# Mutating a nanobody against a VOC family protein

A tryptophan on a β-strand marked the binding site on this target, a VOC family protein from Sphingomonadaceae, with an arginine and two loop glutamates nearby. The binder was a 113-residue nanobody, numbered here sequentially rather than by an antibody scheme. All structures and binding outcomes were computed, not measured.

Target: MSRLYGNAIQAGYLVEALEPAIAFWTGTLGIGPFFVMPPPQFAWLRHDGQETERTDIIGQVALAQSGDIQIELIVPGPDASTYRDFLAGGGRGMHHLGMASDRFDDQRSAAIASGMTVATEGATQRTRFAYLQPPPDAPGPIIELIDMVPVMTEIYERVRAASQGWDGRDPMRAY

Starting nanobody: QVQLQESGGGLVQAGGSLRLSCAASGNTSSITTMGWYRQAPGKEREFVAAIFRSGKTNYADSVKGRFTISRDNAKNTVYLQMNSLKPEDTAVYYCASNSSDYWGQGTQVTVSS

Co-folded model of the target and the binder:
Amino acid sequence: MSRLYGNAIQAGYLVEALEPAIAFWTGTLGIGPFFVMPPPQFAWLRHDGQETERTDIIGQVALAQSGDIQIELIVPGPDASTYRDFLAGGGRGMHHLGMASDRFDDQRSAAIASGMTVATEGATQRTRFAYLQPPPDAPGPIIELIDMVPVMTEIYERVRAASQGWDGRDPMRAY
Amino acid sequence: QVQLQESGGGLVQAGGSLRLSCAASGNTSSITTMGWYRQAPGKEREFVAAIFRSGKTNYADSVKGRFTISRDNAKNTVYLQMNSLKPEDTAVYYCASNSSDYWGQGTQVTVSS
């Protein structure tokens, strides 16, 4: 648990294609099943401090649970985002730690006051989120604050329940 | 500073229609995305619809095909046309400037069976 930002509950990965990535995670790593989530419907999006109507930042997303950590696989969309910036900077694989925020506005403000920068943030039909980048010289991860409203808790519990005692069958499911 | 004022709520029979309006005033040049949310008694506030300055729209699955959000940028007004209303649409409807976190006071919609 972060004393400041809640529990680290998610490891987010950028992948080129969802099916091969799911095959690796379920087959080689034994983590699954994965739920392919409905596309996000943005209420608003801000990138680099600028509100934007170019909201195609997530092409596909799938979730699975491994014990206490959720694995999120993201195929980025073509529009500008923290995902595209990460790739353009030579980053590959793990992109962020997702934090279960229960005081979203306060925690976002505290992160900014501590020197982190909001790279991408927004709201979808499900919840609010904010991607926070560490200062340029700090050796730290990108953090996603995820506003843990009841609908998010319900989604995550369903994904977790499917992982308990999973026998390796039906590894890729529609949510 | 932006002020949002909803109007058009009321009582309607199932299968009927209502049109909500949300007028924005104040520093409205900073507004790009407007939306509607609703909250039924004992439930969490939920997203209904959003409209961008360009006219692009997004809808919650529960209202797609029945509700239409629209915008008159010259009047700084956003509308929600609600057709084929169901008792489960009963809620307080809130207008919001999504990116600026401004909210209206809400307007009650009640759909009788």

Each candidate carried one nanobody mutation and was compared with the current lead, initially the starting design.

## Thr33 to His

Thr33 to His was predicted to make the nanobody an inferior binder. This CDR1 threonine had only grazed the target's Ala43, Trp44 and Glu51, and the histidine candidate could not be placed reliably. The ring may have been too bulky, and it was dropped.

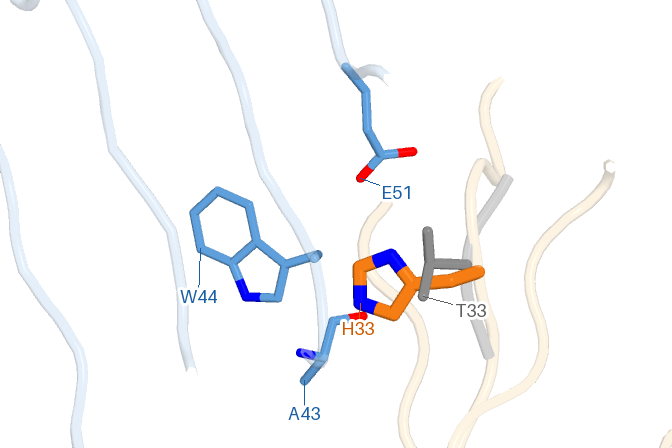
Thr33 to His, overlaid on the earlier pose near the target's Ala43, Trp44 and Glu51, with the old side chain gray, the new one orange and target residues blue. Throughout, dashed lines are the polar contacts of just the one model drawn; only those that persist from model to model count as bonds in the text.

## Thr32 to Val

With Thr32 to Val, predicted affinity was higher. In CDR1, a hydrogen bond to the target's Glu51 gave way to packing against the same residue. Valine matches threonine's shape without the hydroxyl, so nonpolar contact with the glutamate's carbon chain may have been worth more. This candidate became the current lead.

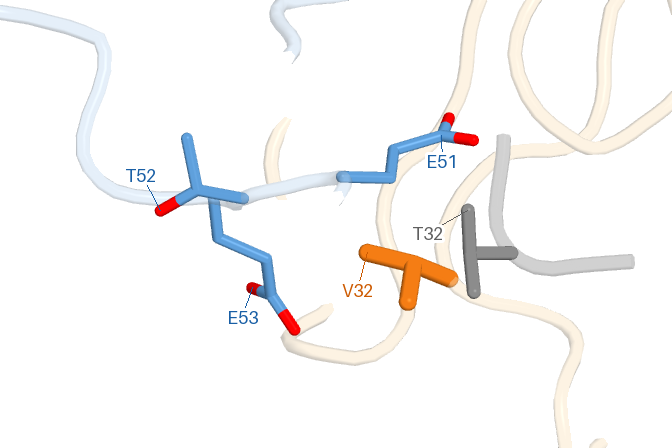
Thr32 to Val beside the target's Glu51, Thr52 and Glu53.

## Ser54 to Tyr

Ser54 to Tyr made the modelled interaction far weaker. The CDR2 serine had hydrogen-bonded to the target's Glu53 through both backbone and side chain. Tyrosine left the binding pose uncertain, perhaps because its ring did not fit, so serine stayed.

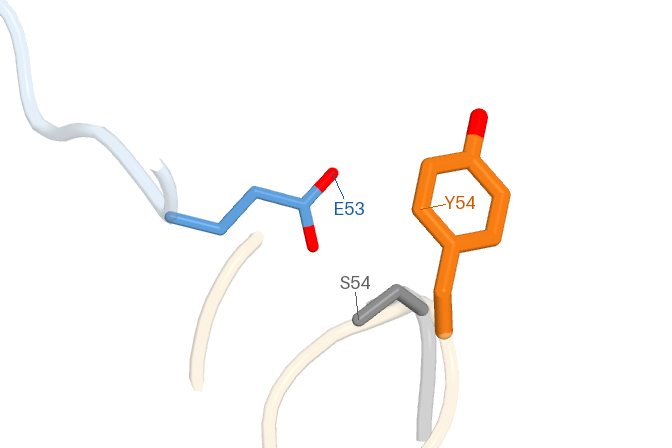
Ser54 to Tyr near the target's Glu53.

## Ser100 to Arg

Ser100 to Arg was expected to bind less well than the current lead. This CDR3 serine had merely brushed the target's Trp44, and arginine yielded no dependable pose. The contacts did not explain the loss, and the mutation was discarded.

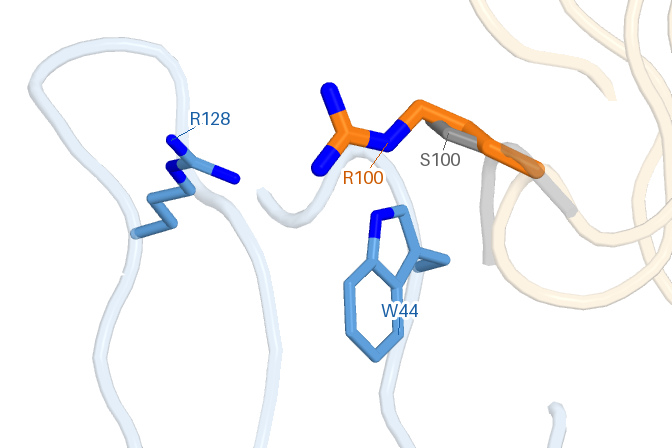
Ser100 to Arg with the target's Trp44 and Arg128.

## Ser99 to Phe

Computed affinity was much lower for Ser99 to Phe. The CDR3 serine had rested against the target's Trp44 while hydrogen-bonding to Arg46 and Glu51. Phenylalanine, large and lacking a hydroxyl, probably suited this polar spot poorly. It gave no trustworthy pose and was rejected.

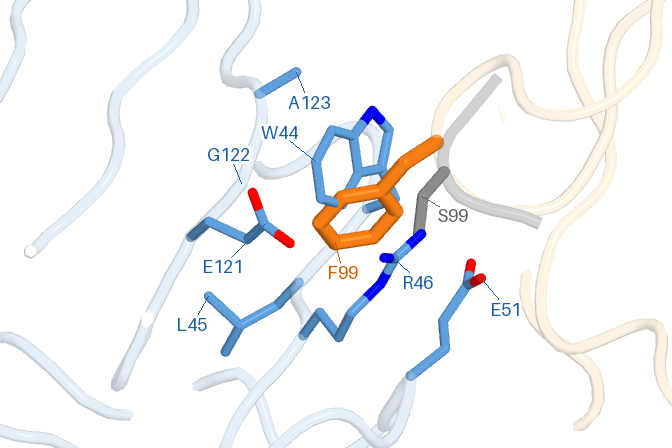
Ser99 to Phe, overlaid on the earlier pose, among target residues including Trp44, Arg46 and Glu51.

## Asn58 to Thr

Asn58 to Thr greatly strengthened the predicted interaction. The CDR2 asparagine had lain against the target's Gln41 and Phe42 and hydrogen-bonded to the Phe42 backbone. Threonine kept all of this and also reached Gln125, while the nanobody's Phe52 gained contact with the target's Ala43. A compact side chain offering both a hydroxyl and a methyl apparently fitted more snugly. The candidate took over as the current lead.

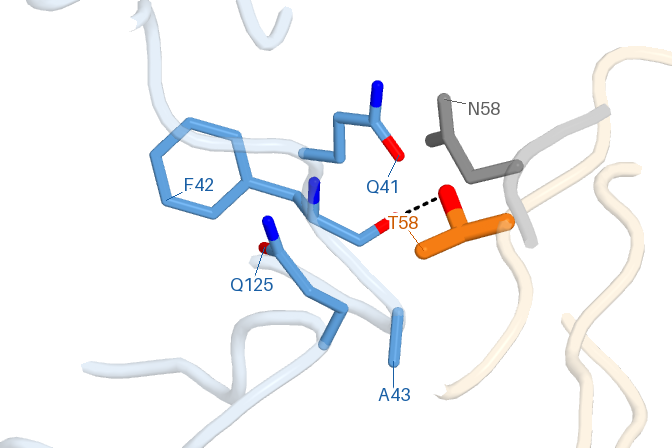
Asn58 to Thr with the target's Gln41, Phe42, Ala43 and Gln125.

## Thr33 to Ile

Thr33 to Ile produced a far inferior binder in the predictions. In the current lead, Thr33 touched the target's Trp44 and hydrogen-bonded to Glu51. Isoleucine touched both but could not form that bond. The nanobody's Arg53 gained a backbone hydrogen bond to the target's Glu53, but its Phe52 lost the target's Ala43 and its Thr58 lost Gln125. As with histidine, extra bulk may have disturbed the fit, so threonine remained.

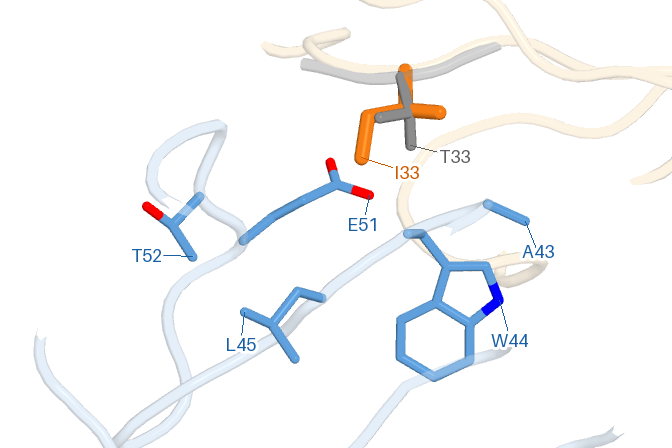
Thr33 to Ile among target residues including Ala43, Trp44 and Glu51.

## Val32 to Ile

For Val32 to Ile, predicted affinity was similar to the current lead's. Isoleucine kept the packing against the target's Glu51 and extended it to Glu53. The extra carbon seemed tolerated but brought no clear benefit, and valine was retained.

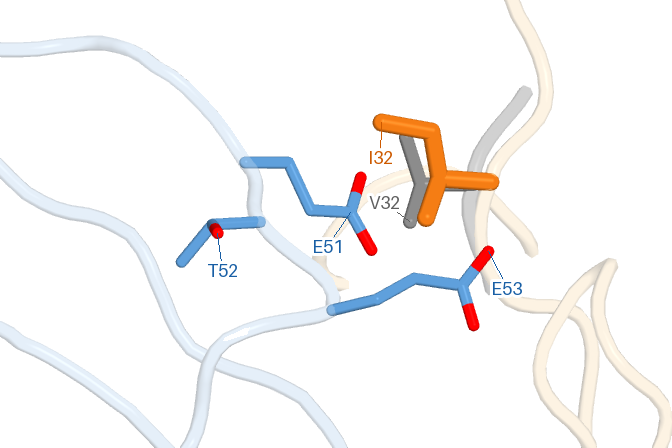
Val32 to Ile beside the target's Glu51, Thr52 and Glu53.

## Asp101 to Tyr

Asp101 to Tyr weakened the computed interaction. The CDR3 aspartate had formed a salt bridge with the target's Arg46, whereas the neutral tyrosine made no lasting contact with the target. Losing the charge pair was the likely cost, and aspartate stayed.

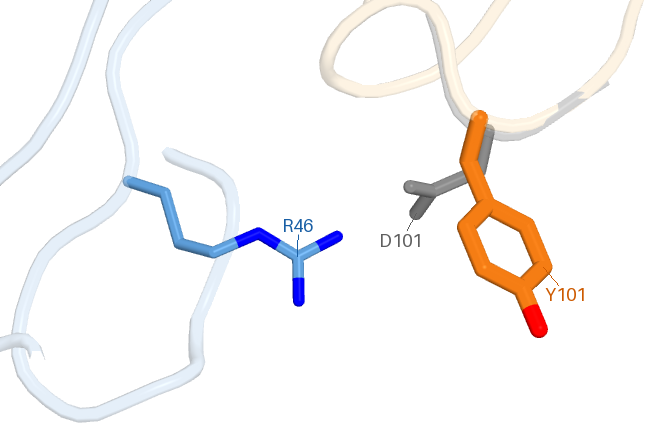
Asp101 to Tyr near the target's Arg46.

## Asn98 to Gly

Asn98 to Gly was predicted to make a superior binder. In the current lead, this CDR3 asparagine leaned on the target's Glu51, while glycine instead hydrogen-bonded through its backbone to Trp44. The nanobody's Ser99 gained packing against Glu51 and its Arg53 gained a backbone hydrogen bond to the target's Glu53, although its Thr33 lost the bond to Glu51. Removing the side chain may have let the loop settle against the target's strand. This candidate became the current lead.

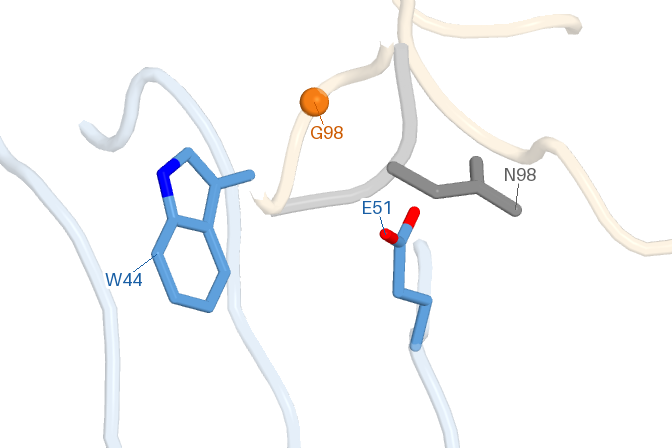
Asn98 to Gly with the target's Trp44 and Glu51.

## Phe52 to Trp

Modelled affinity was lower with Phe52 to Trp. The CDR2 phenylalanine had nestled against the target's Phe42, Ala43, Glu53 and Thr55. Tryptophan exchanged Thr55 for Trp44, and the nanobody's Thr58 lost touch with the target's Gln125. The larger ring probably shifted an already close fit, and it was not kept.

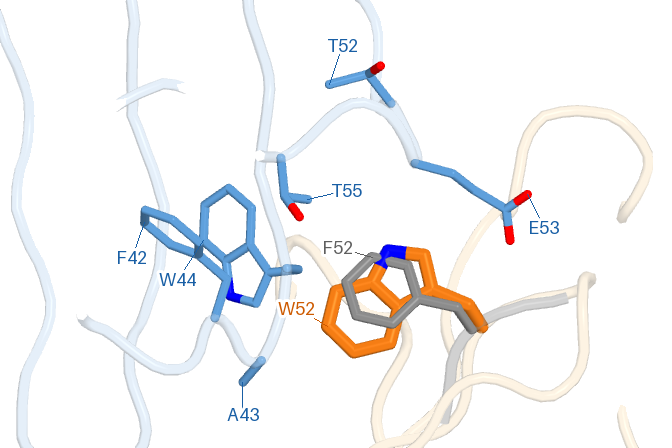
Phe52 to Trp among target residues including Phe42, Ala43, Trp44, Glu53 and Thr55.

## Ser54 to Gly

Ser54 to Gly left the predicted interaction neither stronger nor weaker. Glycine preserved the backbone hydrogen bond to the target's Glu53 but not the side-chain one. The nanobody's Arg53 also lost its bond to Glu53, while its Val32 gained contact with the target's Thr52. Together with the tyrosine result, this suggested that small size mattered more than the hydroxyl. The current lead kept its serine.

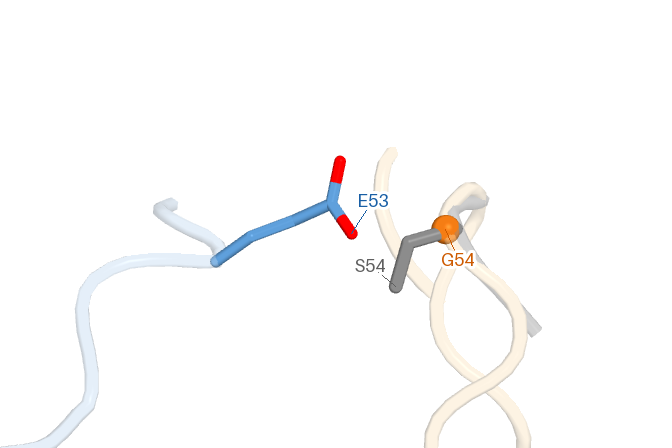
Ser54 to Gly near the target's Glu53.

## Phe52 to Tyr

Phe52 to Tyr was expected to bind less well than the current lead. Tyrosine still lay against the target's Glu53 and Thr55 and added a hydrogen bond to the Phe42 backbone, but it lost phenylalanine's packing against Phe42 and Ala43. Like tryptophan, it seemed to fit less well than a plain phenyl ring, and it was set aside.

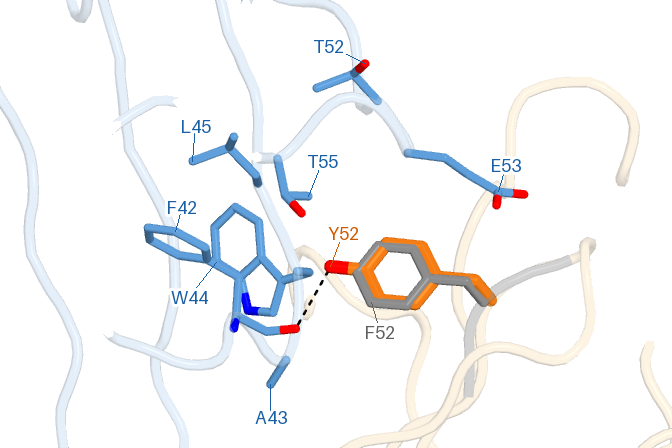
Phe52 to Tyr among target residues including Phe42, Ala43, Glu53 and Thr55.

## Thr58 to Ser

Thr58 to Ser lowered the computed affinity. Serine retained the contact with the target's Gln41 and the hydrogen bond to the Phe42 backbone, but no longer packed against Phe42 or Gln125. The nanobody's Phe52 also lost the target's Ala43, and its Arg53 lost the bond to Glu53. Serine lacks only threonine's methyl, which pointed to that group as the source of the better fit. Threonine stayed.

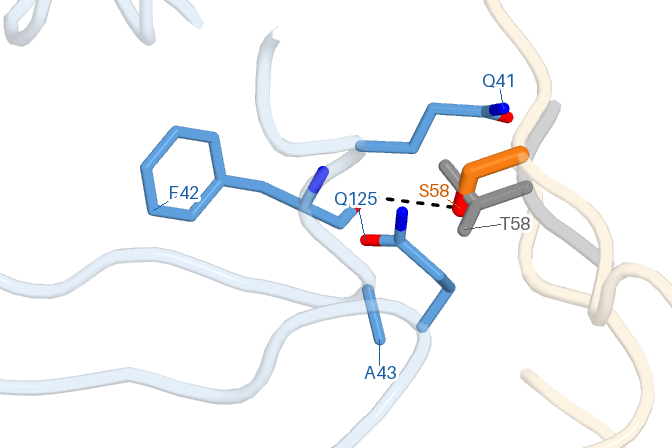
Thr58 to Ser with the target's Gln41, Phe42, Ala43 and Gln125.

## Ser99 to Ile

Ser99 to Ile made the predicted interaction much weaker. Serine had packed against the target's Trp44 and Glu51 and hydrogen-bonded to Arg46 and Glu51, whereas isoleucine only skimmed Arg46 and Glu51. The nanobody's framework Asp61 also lost its salt bridge to the target's Arg126. As with phenylalanine, a larger nonpolar group apparently could not replace the small hydroxyl, and the mutation was rejected.

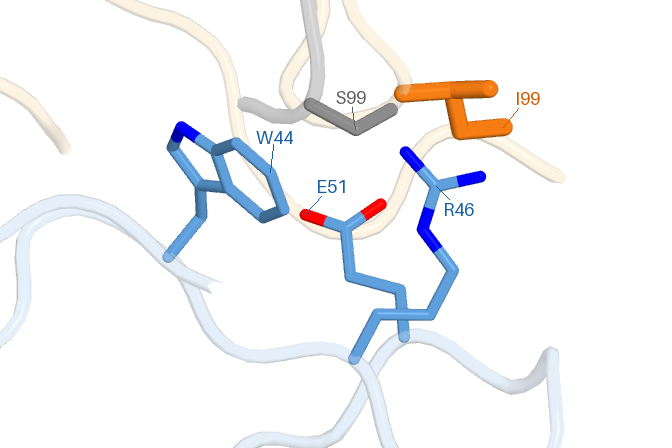
Ser99 to Ile with the target's Trp44, Arg46 and Glu51.

## The final design

The best design combined Thr32 to Val, Asn58 to Thr and Asn98 to Gly. It had a confidently modelled interface and was predicted to bind far better than the starting nanobody.

Final nanobody: QVQLQESGGGLVQAGGSLRLSCAASGNTSSIVTMGWYRQAPGKEREFVAAIFRSGKTTYADSVKGRFTISRDNAKNTVYLQMNSLKPEDTAVYYCASGSSDYWGQGTQVTVSS

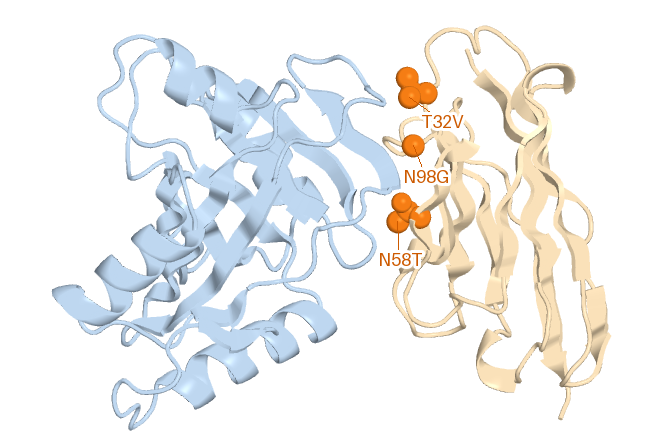
The final complex, with the target pale blue, the nanobody pale orange and side chains that differ from the start as orange spheres.

## What this target wants from a binder

Around the target's Trp44, Arg46 and Glu51, the predictions favored a small polar serine at binder position 99, glycine at 98 and a negative charge at 101 to pair with Arg46. In CDR1, they favored a branched nonpolar side chain at 32, either valine or isoleucine, and a compact threonine at 33.

In CDR2, they favored phenylalanine at 52 against the target's Phe42 and Ala43, a small residue at 54 beside Glu53, and threonine at 58, where it could both hydrogen-bond and pack. The nanobody's Phe47, Ala50, Lys56 and Asp61 also contacted the target but were never varied.

The predictions disfavored added bulk at binder positions 33, 52, 54 and 99, arginine at 100, and removal of either the methyl at 58 or the charge at 101. Overall, they favored a close fit from modest side chains over filling the site with larger ones.